The target is a methyltransferase FkbM domain-containing protein from Pseudomonadota.

Target sequence: MFAGNLKPTSREIEVMGIKRKIFGYESDRYFGEIENHIANNTGLITEICCLKSPHVFLDIGANIGGTSLLAAASGAKIIAVEASPRNAELFRHTMKENNIEAELFQCAAGSGPSEVRFSETDFAAGSHVGREGEIAVQVRSIDSIVEDLDLHAVDLVKIDVEGYEAEVLRGAQRTLDHFKPVVVMEFNAYAIAMHTDESPRILADMVLDLAGEFEVDARGGMKVHNRETLESFMYQHMIHGCVNDLIWRPKN

Starting binder, a nanobody numbered sequentially along its chain: DVQLVESGGGLVQPGGSLRLSCAYSGSNVIILSIDWYRQAPGKERELVAGIPLAGPRAADSTNYADSVKGRFTISRDSAKNTVYLQMNSLKPEDTAVYYCNARVVGGLKLLDYWGQGTQVTVSS

Computed backbone of the complex, before any changes:
């Protein structure tokens, strides 16, 4: 019939010692376990928890707002981009309920003004750009968003868009070059291969072109990789589940 | 569990130098930064200097309170798990208990661990 079977609800979570409400769908396992999903991303929460006023956080792939809630509780200004109309609505409710001012752009972050197909999945974090997508969403570059807001700082950028990361970077070149923020970016060879025509190797090369090196949160601590160790990283990535968060900073 | 042990405090004449040490340890934790604080009699505890050890590249590099800039230097020896505060050109107003603080990520929040403090007295 129609989509009236989804019923949003709220849960209480604790971020930076403060209790906050987060909105999601009762049937969504991501929402039901959201504290664990965020906390398991040790590299990202490390960077977010050390933000303070007047730091600016760009949350690209903001989902239902969990990482933005944490960043706001740390004192950062929030600029969020979320392509899923469903997730964007939940994000707005979450920010409003907690009296958090956040700028939300309901679009996909990519290389230019355009339109793409997009899939909204039952697991909120699985929503992605893809030719099989049931809806159309607008694409905007990070550079255009930064210019529209006349931002004077960008301190941390999270990029987690389930395979569309290379397009995000192509649209962020001026922002990255000018502000040289810390970037925490999901590197997910499986999502890239499943949802795009992009090569995971090309994405890694783009990061190395911008930063010369990156860190990953590996078993036994943080590891640094560069062009000399890239093949070793790719091998370890592939045999250990095809998902890592890369932490890097554009070089001067 | 994080443990911090300060040492190196003592009595020194104005213009003198001291080096404070903060030995840190902890199993299966990530210590983000080690900061030195001080508390003079009748005053509130204040930040003196901080040094990042891991993680938060969006936050700060080494930093110093304005009152100690140019006189104090914070440094680390990762092989010895120790952070140092080299204090030069000491003044009577530097007299305080100096505390080592470790900032650690725990769950979705920051946790602070404190050492017991070491007394620095600058007097003729």

All structures here are computed models of the binder with its target, and every binding outcome is a prediction drawn from them, not a measurement.

The first mutant, A58V/L108I/L110F, comes out behind the starting design in the prediction. It enlarges a small CDR2 side chain and reshapes two CDR3 leucines. Neither design has a reliably modeled position on the target, so there are no contacts to compare, and no single change can be blamed. The starting design remains the baseline.

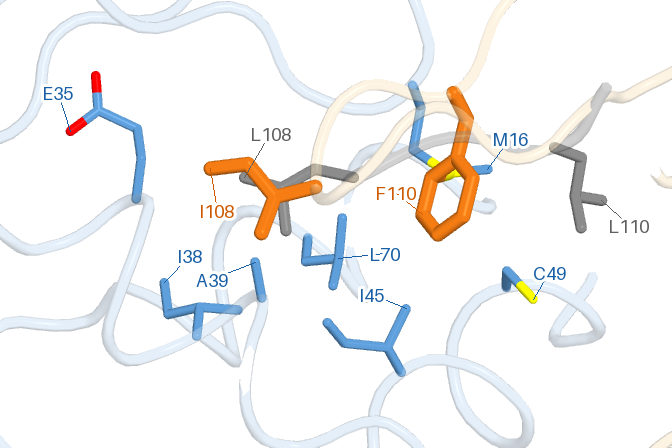
L108I and L110F with target M16, I38, I45 and C49, with old side chains in gray, new ones in orange and target residues in blue. Dashes in these pictures mark polar contacts in a single prediction; only those that persist from model to model count as bonds in the text.

With G55K/R57H/L108R, computed binding goes down. CDR2 gains a lysine and trades an arginine for histidine, while a hydrophobic CDR3 residue becomes charged. The placement is still uncertain, leaving the loss unexplained.

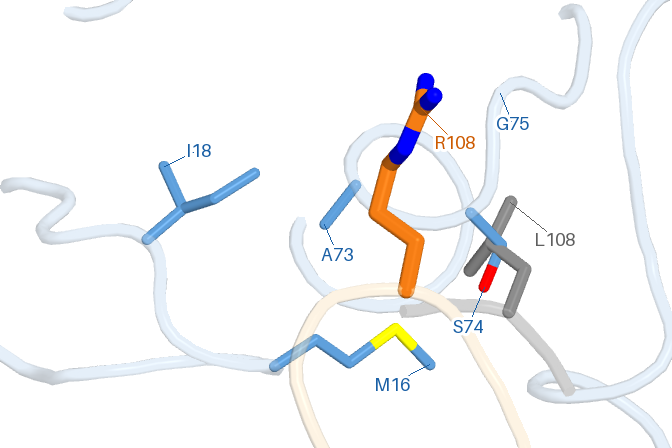
L108R with target M16, I18 and S74, the old binder overlaid on the new pose.

L108V is expected to hurt. Valine keeps this CDR3 position hydrophobic but is shorter and branches closer to the backbone. Reach or shape may matter, though no dependable contacts show which.

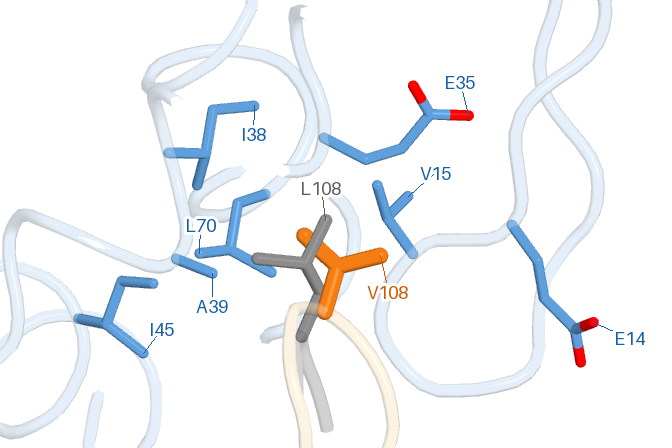
L108V with target V15, E35, I38 and I45.

R57W leaves computed binding about level. Replacing a flexible, charged CDR2 side chain with a broad aromatic ring does not settle the binder on the target, and the baseline keeps R57.

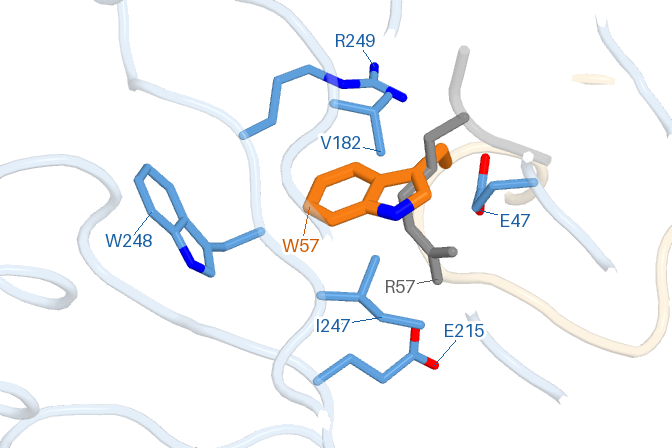
R57W with target E47, V182, E215 and I247.

K109P falls behind in the prediction. Proline removes a positive charge and a backbone NH from CDR3 and restricts how the loop can bend. The models are too uncertain to tie the loss to a contact.

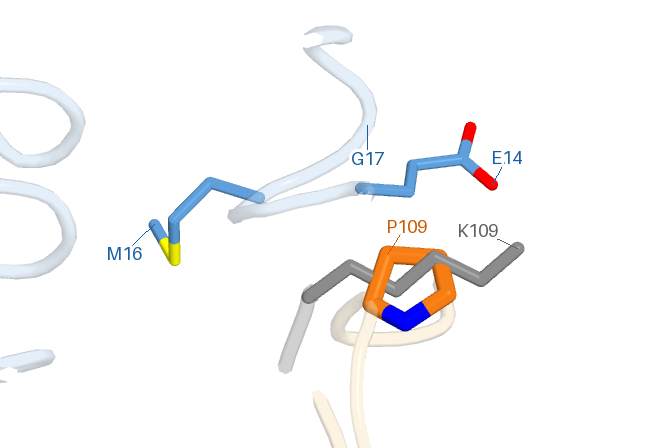
K109P with target E14, M16 and G17, the old binder overlaid on the new pose.

For K109E, the prediction is essentially unchanged, and the change is not kept. The binder still lacks a trustworthy placement. Since reversing the charge makes little difference here, the cost of proline more plausibly comes from its effect on the backbone.

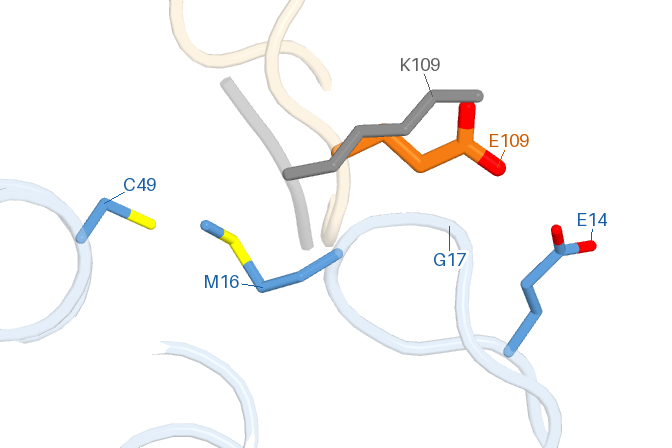
K109E with target E14, M16, G17 and C49.

Computed binding goes down with L108I alone, one of the changes in the first mutant. Isoleucine matches leucine in size and differs in where it branches. Contacts remain unresolved, but the result suggests that hydrophobic bulk is not all this position needs.

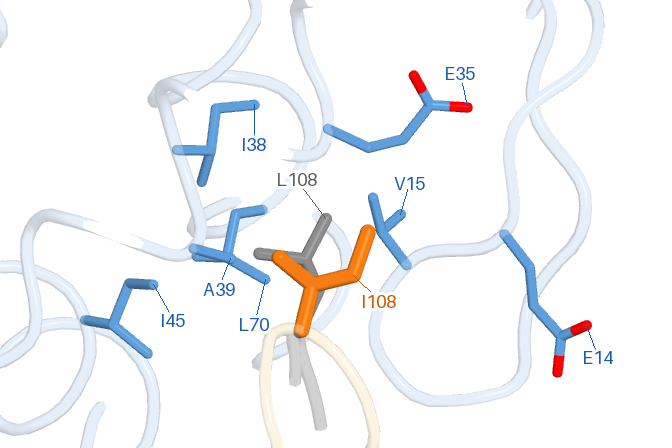
L108I with target V15, E35, I38 and I45.

The mutant V105S is also expected to hurt. A small hydroxyl-bearing side chain replaces a nonpolar one in CDR3. Lost hydrophobic surface is a possible cause, which the uncertain placement cannot confirm.

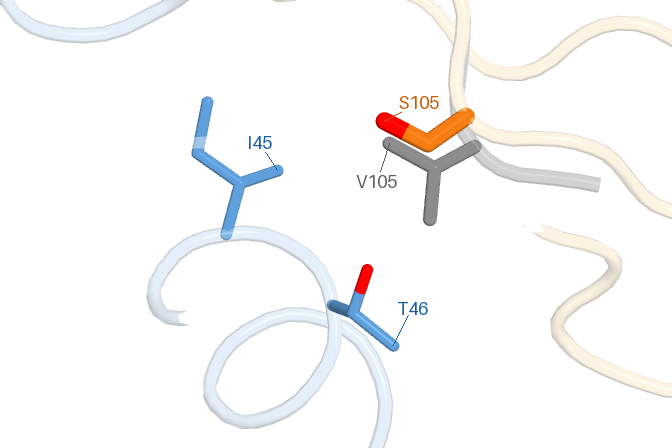
V105S with target I45 and T46.

L108P comes out behind in the prediction. Proline shortens the side chain and removes the backbone's ability to donate a hydrogen bond at this position. Again there is no reliable interface to inspect.

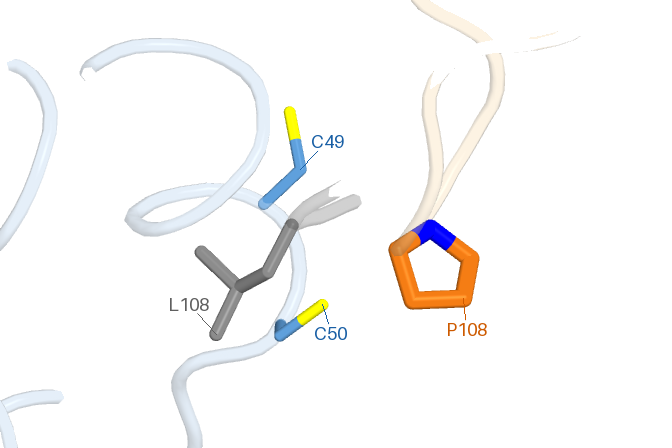
L108P with target C49 and C50, the old binder overlaid on the new pose.

With the larger side chain of L108W, computed binding goes down as well, and the placement stays unresolved. Smaller, differently branched, cyclic and aromatic replacements have each trailed leucine, so its particular shape seems to be preferred. The baseline is still the starting design.

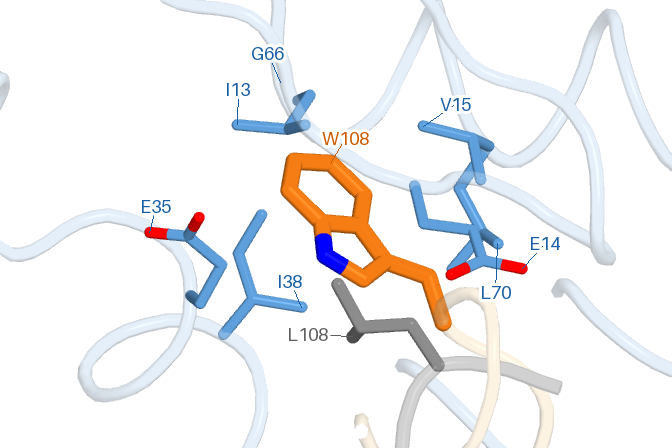
L108W with target V15, E35, I38 and L70.

P56R sends computed binding sharply up and becomes the baseline. Where the proline design had no dependable placement, there is now a defined interface. The new CDR2 arginine forms salt bridges with target E47, in a helix, and E215, in a strand, and packs against both and against target I247. Its backbone also makes hydrogen bonds to target E47 and R249.

Arginine suits such a site because its broad, positive tip can engage two carboxylates while its long stem lies against nonpolar atoms. Removing proline also frees a backbone NH and loosens the loop, which may contribute to the gain.

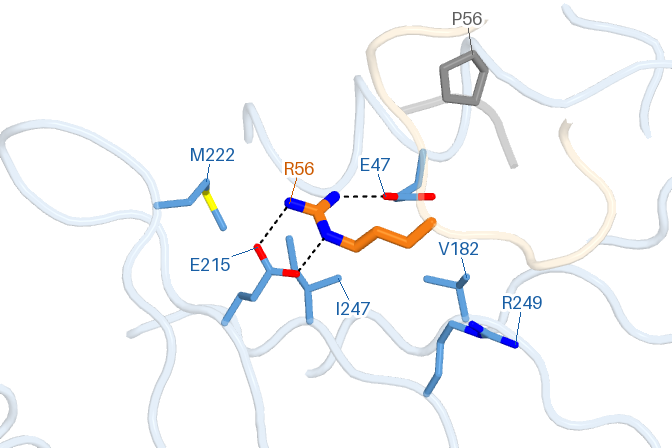
P56R with target E47, E215, I247 and R249, the old binder overlaid on the new pose.

Against this baseline, I30W is expected to hurt. In CDR1, isoleucine rests on the target's helical T42 and T46. Tryptophan keeps T42 but leaves T46 for target G221 and M222. Meanwhile, binder R56 loses its packing and backbone hydrogen bond with target E47, and binder R57 loses a hydrogen bond to target H55. The large ring probably shifts the binder enough to disturb CDR2, so the baseline keeps I30.

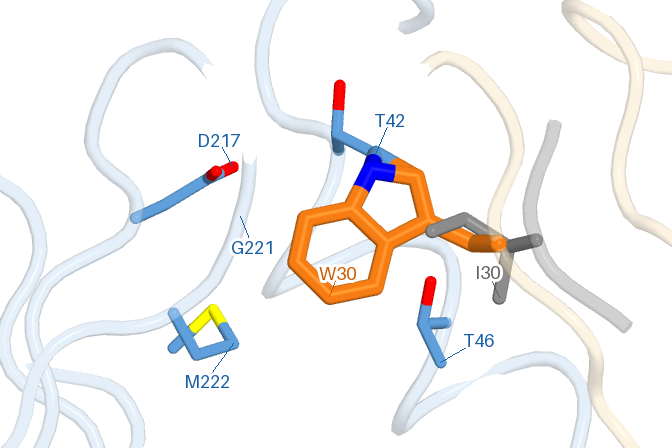
I30W with target T42, T46, G221 and M222.

R57I comes out ahead in the prediction and is carried forward. The arginine made hydrogen bonds to target H55 and the backbone of target C50, and lay against H55, D155 and V182. Isoleucine gives up those bonds, keeps V182, and adds contact with target E47, L51 and L156. This patch is rich in nonpolar side chains, so a compact hydrophobic residue plausibly fits it better than a charged one.

Elsewhere, binder K109 gains contact with target M16 and binder L110 with target C49, while R56 loses its backbone hydrogen bond to target R249. A design can thus shed hydrogen bonds and still improve in predicted binding.

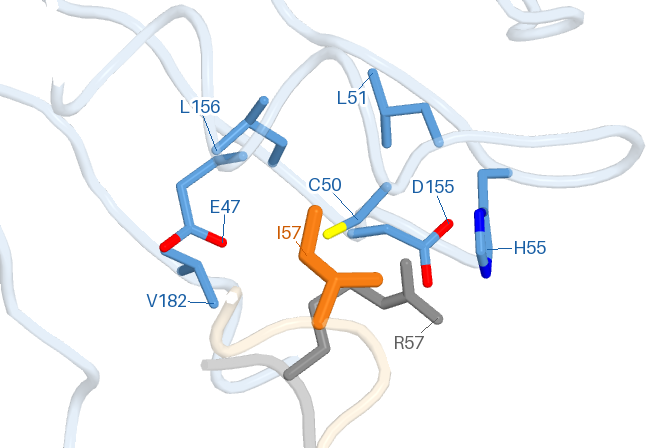
R57I with target E47, L51, H55, L156 and V182.

Computed binding goes up with L53V/I57V/L111Y, which becomes the baseline. Of the changed residues, only 57 has steady target contacts. Valine keeps target L51 and V182 but exchanges E47 and L156 for H55 and D155. Position 53 in CDR2 and position 111 in CDR3 have no lasting contact before or after.

The wider interface adjusts too. Binder I30 picks up target I45, binder L32 picks up target C50, and framework S61 forms a hydrogen bond with target K52. The K109 and L110 contacts gained with R57I disappear. The binder may be seated a little differently, but the gain belongs to the changes as a group.

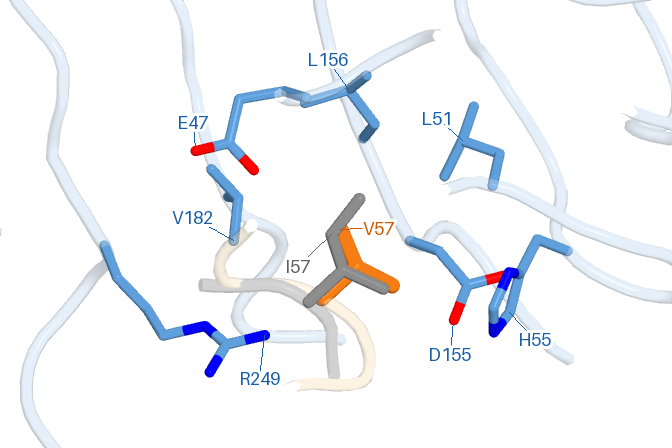
I57V with target L51, H55, D155 and V182.

L32M/A54W/R56K lands far behind in the prediction. In CDR1, methionine meets the same target C49 and C50 as leucine did. In CDR2, alanine only grazed target T46 and C50, whereas tryptophan presses on T46 and M222. Lysine keeps the salt bridge to target E215 and the backbone hydrogen bond to E47, but loses the salt bridge and packing with E47.

Binder I30 also comes away from target I45 and T46. Binder V57 leaves target L51 for E47 and L156, adding a backbone hydrogen bond to E47. Lysine's smaller tip may be unable to span both glutamates, and tryptophan may crowd I30 off the helix. These possibilities cannot be separated, and none of the changes is kept.

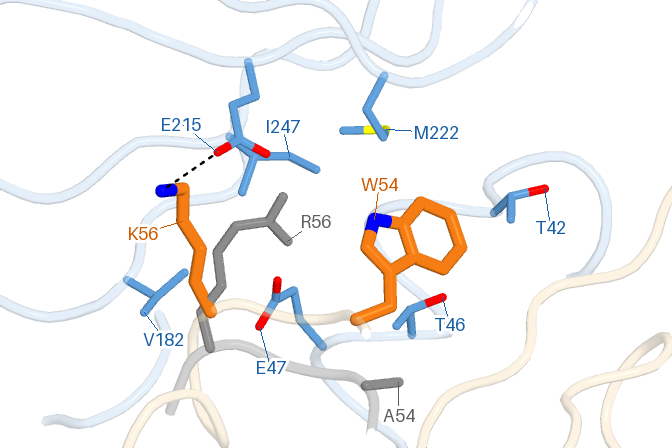
R56K and A54W with target T46, E47, E215 and M222.

G55S is expected to hurt, so the baseline stands. This CDR2 glycine lightly brushes target T46, E47 and C50. Serine adds a hydrogen bond to E47 and packs against C50, and binder V57 gains a backbone hydrogen bond to target E47 and contact with L156. However, binder R56 loses target V182, S61 loses its bond to target K52, and K109 loses target E14. Even a small side chain this close to the helix may displace the loop, or the loop may need glycine's backbone freedom.

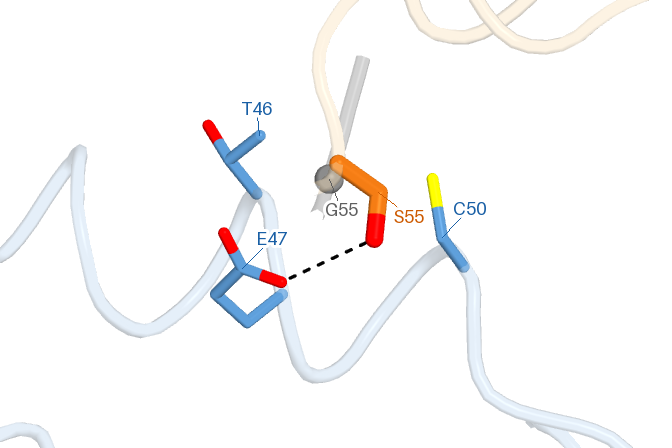
G55S with target T46, E47 and C50.

With I30Q/A54P/A58G, computed binding goes down steeply, and the mutant is set aside. Isoleucine sat against target T42, I45 and T46, but polar glutamine makes only glancing contact with the threonines. In CDR2, proline at 54 and glycine at 58 lose the faint contacts their alanines had, with target T46 and C50 and with target H55, respectively.

Binder L32 gains target T46. Binder R56 moves onto target T46 and C50, losing its packing on E47 and V182 and its backbone hydrogen bond to E47. Weaker CDR1 packing and a reshaped CDR2 could both contribute, and the mutant does not isolate either.

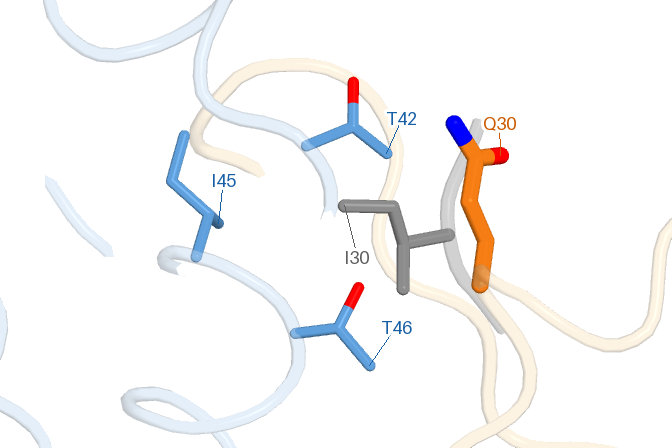
I30Q with target T42, I45 and T46.

The best design overall is the L53V/I57V/L111Y mutant, which differs from the start by L53V/P56R/R57V/L111Y. It is far ahead of the start in predicted binding, and its interface is modeled with confidence.

Final sequence: DVQLVESGGGLVQPGGSLRLSCAYSGSNVIILSIDWYRQAPGKERELVAGIPVAGRVAADSTNYADSVKGRFTISRDSAKNTVYLQMNSLKPEDTAVYYCNARVVGGLKLYDYWGQGTQVTVSS

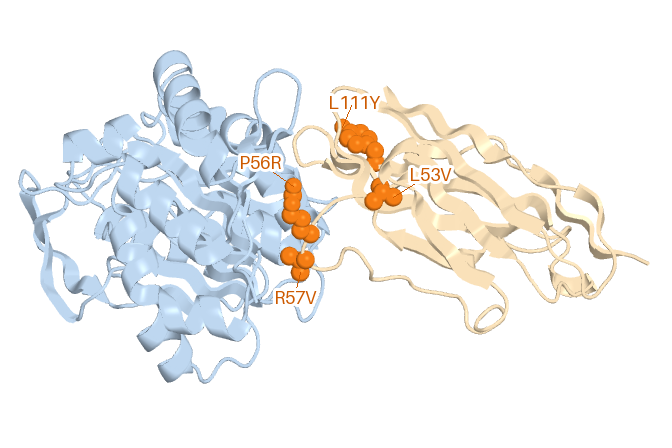
The final complex, with the target in pale blue, the binder in pale orange and side chains that differ from the start as orange spheres.

For this target, the predictions favor a charged anchor supported by closely fitted hydrophobic side chains. The anchor is arginine at binder position 56, bridging target E47 and E215 and packing on V182 and I247. Beside it, position 57 does well with isoleucine or valine against target L51 and V182, and position 55 is better as glycine than serine. Binder I30 and L32 provide aliphatic cover for the helical surface at target T42, I45, T46, C49 and C50, while binder S61 offers a hydroxyl to target K52.

In CDR3, the predictions favor keeping leucine at 108. In the final model it nestles among target V15, E35, I38, A39 and I45 and forms a backbone-to-backbone hydrogen bond with M16. That fit may explain why its replacements fared poorly, although they were all tried before the binder had a reliable placement. Around it, nonpolar V105 and L110 cover target M16, V105 also meets C49, and K109 lies against target E14.

The predictions disfavor tryptophan at binder positions 30 and 108, serine at 105, and proline at 56, 108 or 109. Lysine at 56, glutamine at 30, and tryptophan or proline at 54 are suspect, but only as members of combined mutants. More generally, a new contact is not expected to help when it unsettles R56 or pulls I30 off the target helix.